# Reading a nanobody interface on a bacterial nucleotidyl transferase domain protein

The starting design is a 118-residue nanobody that sits against helices and adjoining loops of its target, a bacterial polymerase nucleotidyl transferase domain-containing protein.

Target sequence: MQPLFGLRTEELDIIRGILETAGPELERVAVFGSRAQGNYRPNSDLDLVLYGPLDEKSADRLWTLFQESPLPFSVDVKRYSAIVYLPLRQHIDQVAKPLFVHSAEGWVAEHDPDAAGAYHD

Starting nanobody: ELQLVESGGGLVQAGGSLTVSCAASGRLSDVYFMGWSRQAPGKERELVAVIITPVGIYYADTVKGRFTISRDNAKNTLYLQMNSLKPEDTAMYYCAALTSGISGGIYWGQGTQVTVSG

Every complex described here is a computed model, and every binding outcome is a prediction rather than a measurement. Residues are numbered sequentially along each chain, not by an antibody scheme.

The nanobody's CDR1 and CDR2 loops cover the target's helical stretch from Thr9 to Gly17, while CDR3 reaches from that stretch across to Arg61, Leu65 and Glu68. The framework contributes too: its Leu47 and Trp108 rest on target Pro70, and its Asp61 forms a salt bridge with target Arg8. Each trial makes one change to the working design, the best variant so far.

## I52R

Ile52 in CDR2 lies against the target's Asp13. What happens when it becomes a positively charged arginine?

Computed binding goes down sharply, and Ile52 stays. The variant has no reliable placement on the target. Opposite charges can attract, but arginine may simply be too long for a space that suits a compact isoleucine.

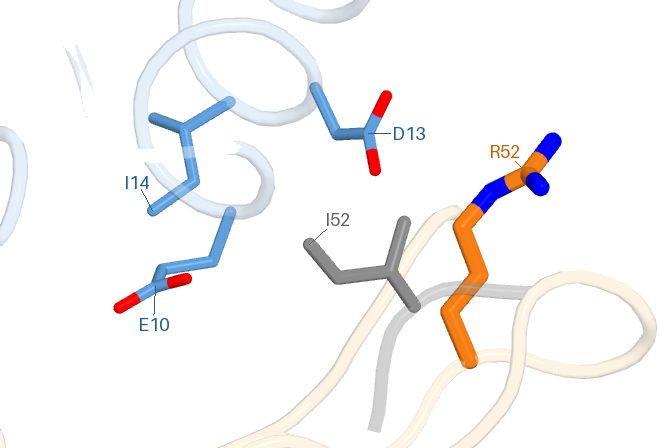
I52R laid onto the earlier pose, with the old side chain in gray, the new one in orange, and target Glu10, Asp13 and Ile14 in blue. Only one of the repeated predictions is pictured each time, with dashes for its possible hydrogen bonds; the discussion ignores those that don't recur across predictions.

## Y58F

The binder's Tyr58 leans on target Thr9 and Glu10 and hydrogen-bonds to Asp13. How does phenylalanine, the same ring without the hydroxyl, compare?

The change is predicted to impair binding severely and is dropped. No trustworthy model of the complex emerges. Since only the hydroxyl is missing, its bond to Asp13 is probably an important anchor.

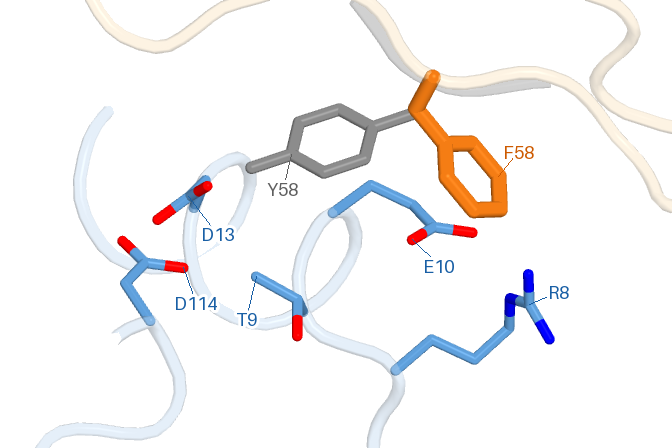
Y58F laid onto the earlier pose, near target Arg8, Thr9, Glu10 and Asp13.

## S103G

Ser103 in CDR3 only grazes the target's Arg61. What follows when glycine takes its place?

Computed binding goes up, and S103G enters the working design. The backbone of Gly103 hydrogen-bonds to target Arg61 and to the backbone of target Thr21. Glycine allows turns that other residues resist, which likely lets the loop bring its main chain close enough to bond.

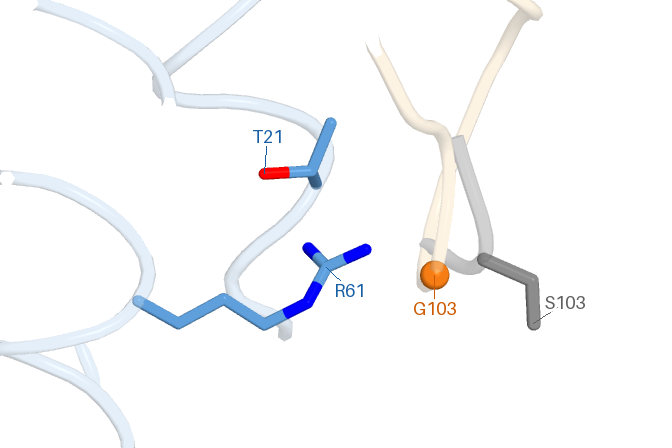
S103G with target Thr21 and Arg61.

## F33P

Phe33 in CDR1 contacts the target's Ile14 and Pro70. How does the design respond to proline here?

Predicted binding falls steeply, so phenylalanine is kept. The variant's position is too uncertain to read contacts from. Proline probably cannot span the nonpolar surface that the aromatic ring covers, and it may also distort the backbone.

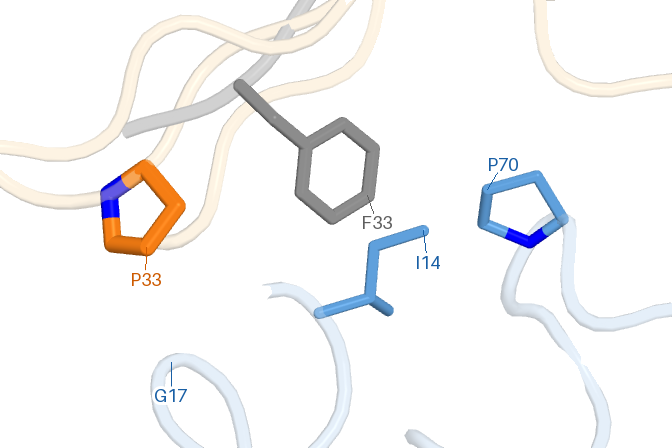
F33P with target Ile14, Gly17 and Pro70.

## I106K

Ile106 in CDR3 nestles among target Ile18, Leu65, Glu68 and Ser69. What does lysine do in this mixed setting?

It is predicted to impair binding greatly, and the working design is unchanged. The model settles on no dependable arrangement. Despite the nearby glutamate, this spot likely needs a nonpolar side chain against Ile18 and Leu65, where burying a charge would be costly.

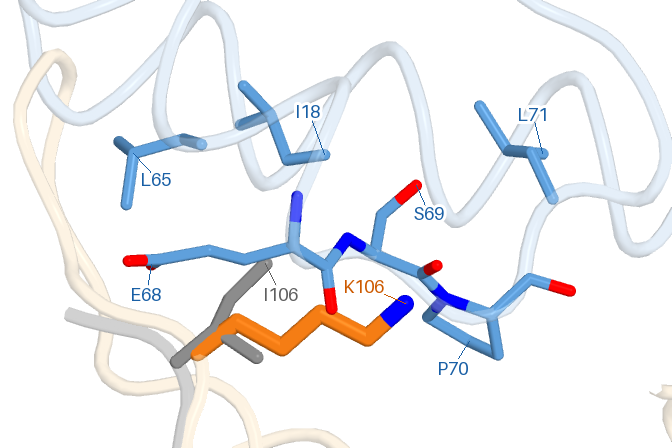
I106K laid onto the earlier pose, among target Ile18, Leu65, Glu68 and Ser69.

## Y58N

Tyr58 in CDR2 offers a ring to target Thr9 and Glu10 and a hydrogen bond to Asp13. What comes of trading it for asparagine, a smaller polar residue?

Computed binding drops a long way, and tyrosine remains. Asn58 touches only Glu10, apparently too short to reach Asp13. Together with Y58F, this suggests that the position needs both a hydrogen-bonding group and the length to deliver it.

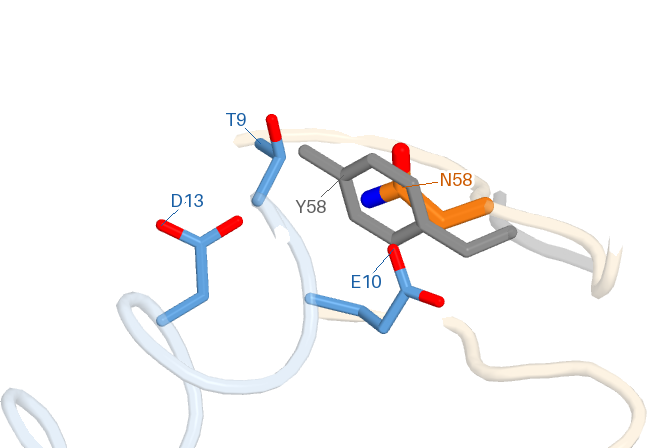
Y58N with target Thr9, Glu10 and Asp13.

## G105R

Gly105 in CDR3 makes faint contact with target Arg61 and Leu65. What is the effect of putting arginine there?

The change is predicted to improve binding and is carried forward alongside S103G. Arg105 merely brushes Leu65, so direct contacts do not explain the gain. One possibility is longer-range attraction to a target that is acidic overall.

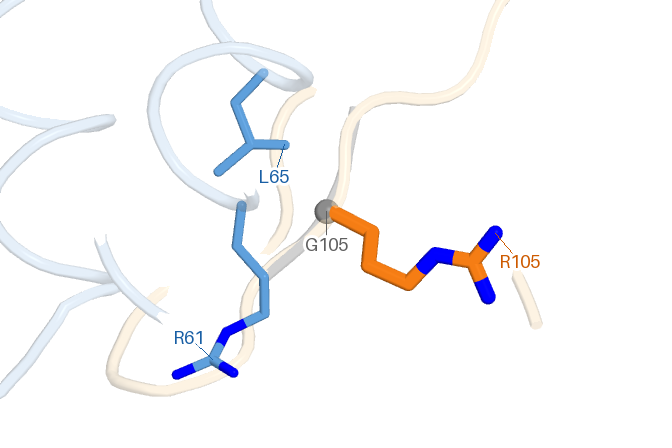
G105R with target Arg61 and Leu65.

## L98G

Leu98 in CDR3 covers the target's Gly17 and Ile18. What if glycine replaces it, removing the side chain?

Computed binding goes down heavily, and the change is discarded. The nanobody can no longer be placed with confidence. A glycine in a helix, like target Gly17, leaves a shallow hollow, and leucine probably supplies the nonpolar bulk to fill it.

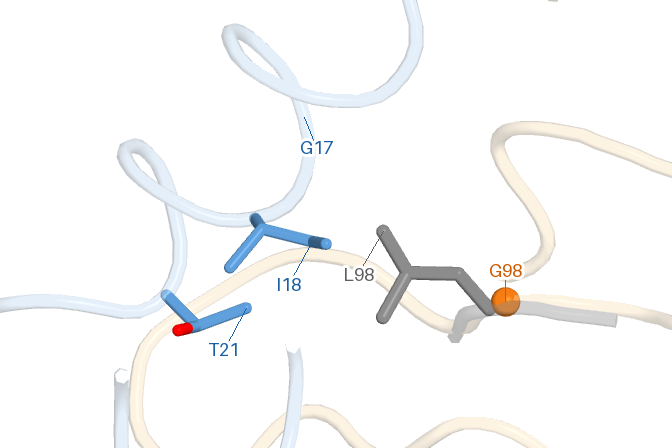
L98G with target Gly17, Ile18 and Thr21.

## G101K

Gly101 in CDR3 skims target Glu20 and Thr21. How does a lysine fare near that glutamate?

A large loss of binding is predicted, so Gly101 stays. Lys101 forms no salt bridge and only grazes Thr21. The contacts say little about the loss, though the loop may depend on glycine's backbone freedom.

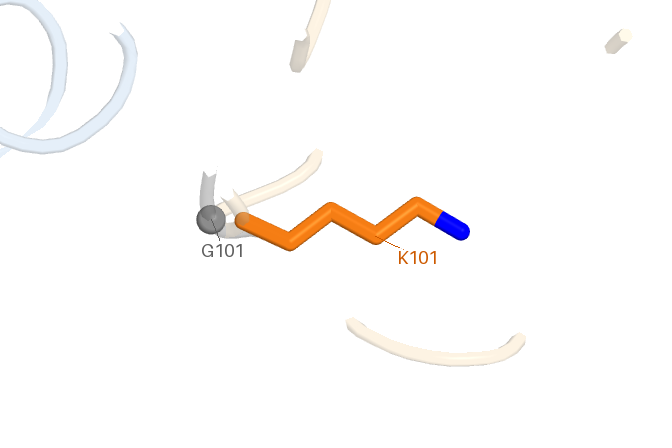
G101K, with no target residue close enough to be drawn.

## G101L

Suppose the binder's Gly101, at the fringe of target Glu20 and Thr21, becomes an uncharged leucine. Which way does the prediction move?

Computed binding again falls far, and leucine is rejected. Leu101 has just a glancing contact with Thr21. Similar results from charged and nonpolar side chains point to the loss of glycine itself as the likely cause.

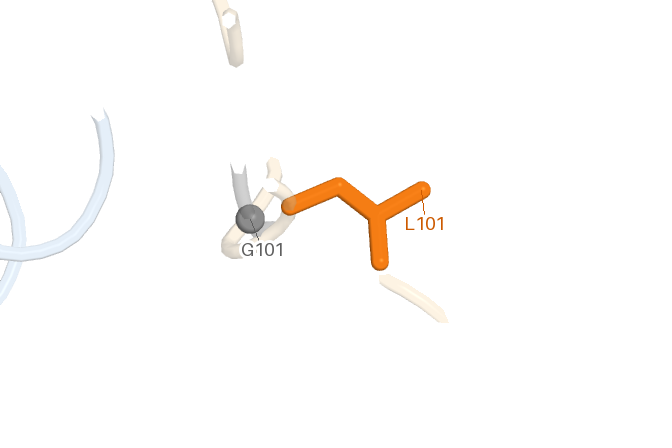
G101L, with no target residue near enough to show.

## R105K

Arg105 of the working design lightly touches target Leu65. What happens when lysine carries the positive charge instead?

Computed binding is about the same, and the working design keeps arginine. Lys105 makes the same slight contact with Leu65. The benefit at this position seems to come from something the two share, such as charge, rather than from arginine's particular head group.

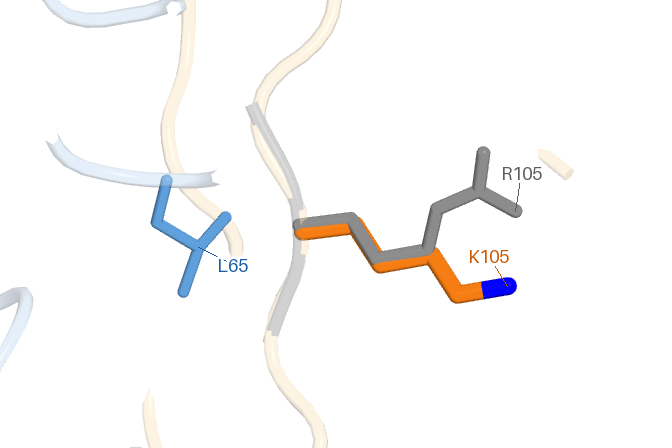
R105K with target Leu65.

## V50I

Val50 in CDR2 just reaches the target's Glu10. What does isoleucine, one carbon larger, do here?

It is predicted to improve binding, and V50I joins S103G and G105R in the working design. Ile50 rests against target Ile14, which the binder's Phe33 also contacts. The extra carbon plausibly closes a small gap while preserving valine's branched, nonpolar character.

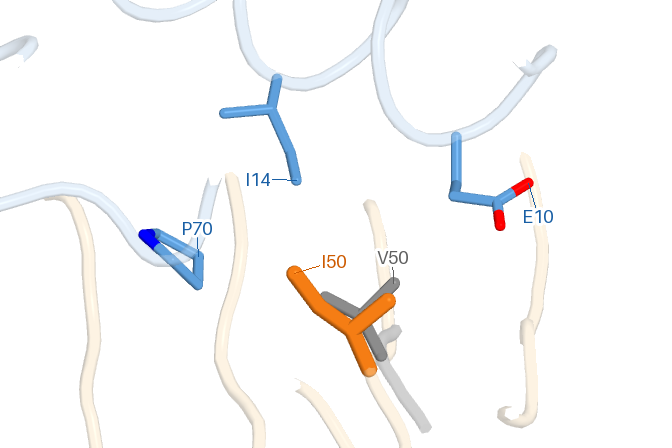
V50I with target Glu10, Ile14 and Pro70.

## R105E

The binder's Arg105 now lies at the edge of target Arg61 and Leu65. What results from reversing its charge with glutamate?

Computed binding goes down steeply, so arginine is retained. Glu105 has no lasting contact with the target, and the nanobody shifts. Its Tyr58 loses both the contact with target Thr9 and the hydrogen bond to Asp13, and its Asp61 loses the salt bridge to target Arg8. Repulsion from the acidic target would fit the whole pattern here, with arginine and lysine favored and glutamate disfavored.

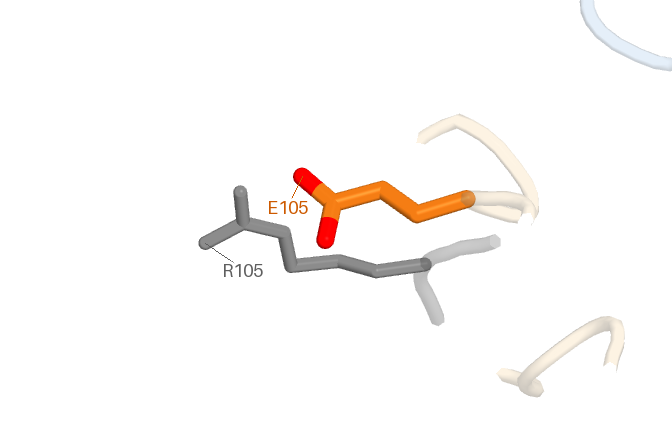
R105E with the old binder laid onto the new pose and no target residue close enough to be drawn.

## I106N

The binder's Ile106 is surrounded by target Ile18, Leu65, Glu68 and Ser69. How does asparagine, similar in size but polar, behave there?

The change is predicted to impair binding severely and is not kept. The nanobody adopts a different pose, in which Asn106 hydrogen-bonds to target Glu20, makes a backbone-to-backbone bond with target Glu105, and lies against that residue and target Gly106. As with lysine, the likely cost is lost nonpolar packing, which new bonds elsewhere do not repay.

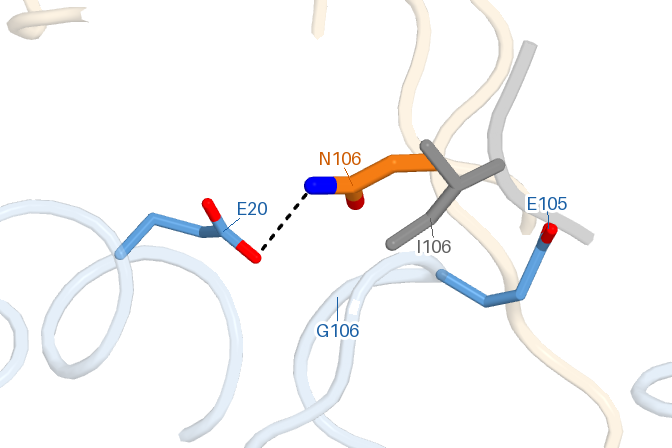
I106N with the old binder laid onto the new pose, beside target Glu20, Glu105 and Gly106.

## G101Y

Gly101 in CDR3 has only marginal contact with target Glu20 and Thr21. What does the aromatic ring of tyrosine bring?

Computed binding goes down, though the drop is milder than for lysine or leucine, and glycine stays. Tyr101 hardly meets Thr21, while the binder's Tyr32 stops packing against target Asp13. A side chain here may reshape the loop enough to disturb neighboring CDR1.

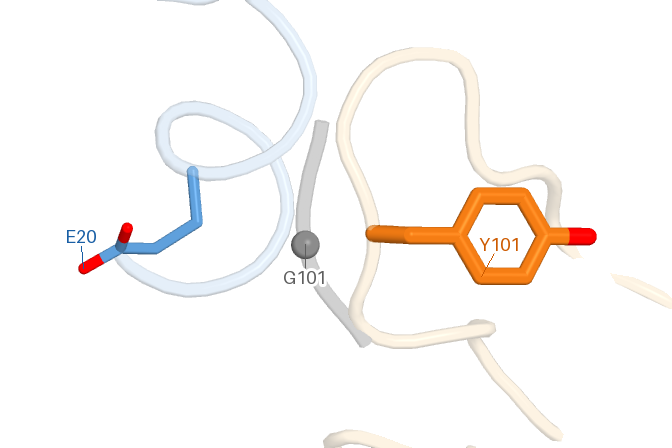
G101Y with target Glu20.

## G104D

The backbone of Gly104 in CDR3 hydrogen-bonds to target Arg61. What happens when aspartate places a negative charge near that arginine?

Predicted binding drops sharply, and Gly104 is retained. No credible bound arrangement appears, so there is no evidence of a salt bridge. The side chain may crowd the loop or bend it away from its existing backbone bond.

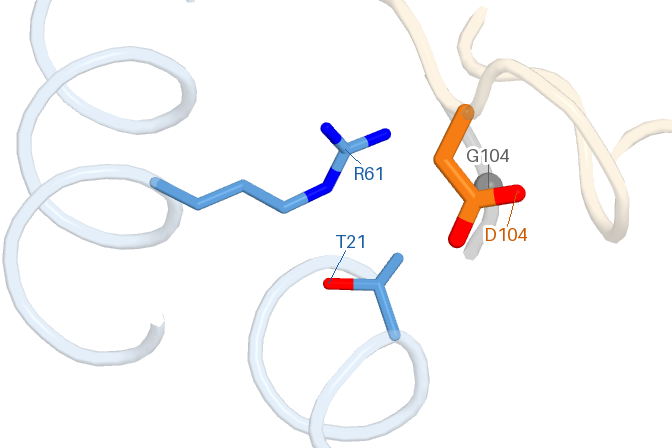
G104D with target Thr21 and Arg61.

## L98Q

The binder's Leu98 sits over target Gly17 and Ile18. How does glutamine, with comparable bulk and a polar tip, compare?

It is predicted to impair binding greatly, and leucine stays. The model cannot seat this variant reliably. With glycine and glutamine both disfavored, the position appears to require bulk and nonpolar character together.

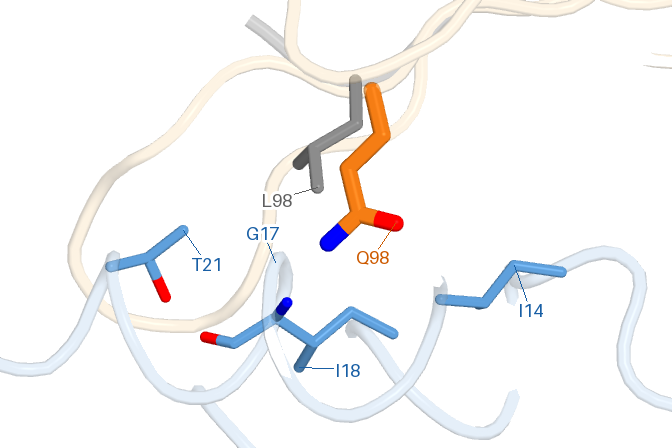
L98Q laid onto the earlier pose, near target Ile14, Gly17, Ile18 and Thr21.

## The final design and what the target favors

The best design overall carries S103G, G105R and V50I, and its computed binding is far better than that of the start.

Final nanobody: ELQLVESGGGLVQAGGSLTVSCAASGRLSDVYFMGWSRQAPGKERELVAIIITPVGIYYADTVKGRFTISRDNAKNTLYLQMNSLKPEDTAMYYCAALTSGIGGRIYWGQGTQVTVSG

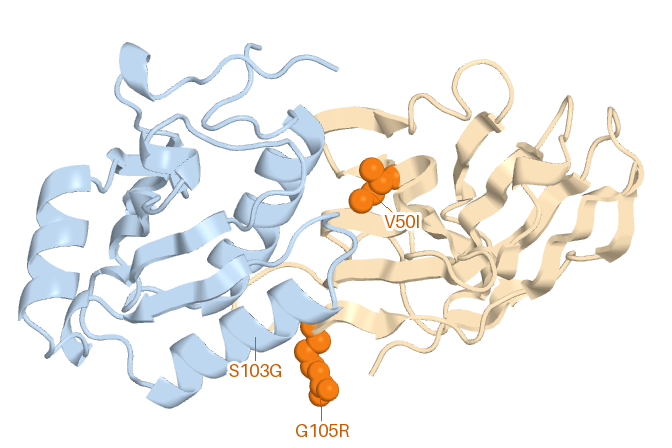
The whole final complex, with the target in pale blue, the binder in pale orange, and the side chains that differ from the start as orange spheres.

The predictions favor a closely fitted nonpolar center. The binder's Phe33 and Ile50 meet target Ile14, Leu98 covers target Gly17 and Ile18, and Ile106 fits against target Ile18 and Leu65. Framework Leu47 and Trp108 also contact target Pro70, although no trial tests them. Beside target Asp13, the models prefer isoleucine to arginine at binder position 52, and at 58 they prefer tyrosine, with both its reach and its hydroxyl.

In CDR3, the predictions favor glycine at 101, 103 and 104, the latter two bonding to the target through their backbones, and a positive side chain at 105. They argue against polar or charged replacements in the nonpolar center, stripping the side chain from 98, proline at 33, and a negative charge at 104 or 105. A nearby opposite charge on the target is not reason enough to add a charged residue, since doing so at 52, 101, 104 and 106 sharply lowers computed binding.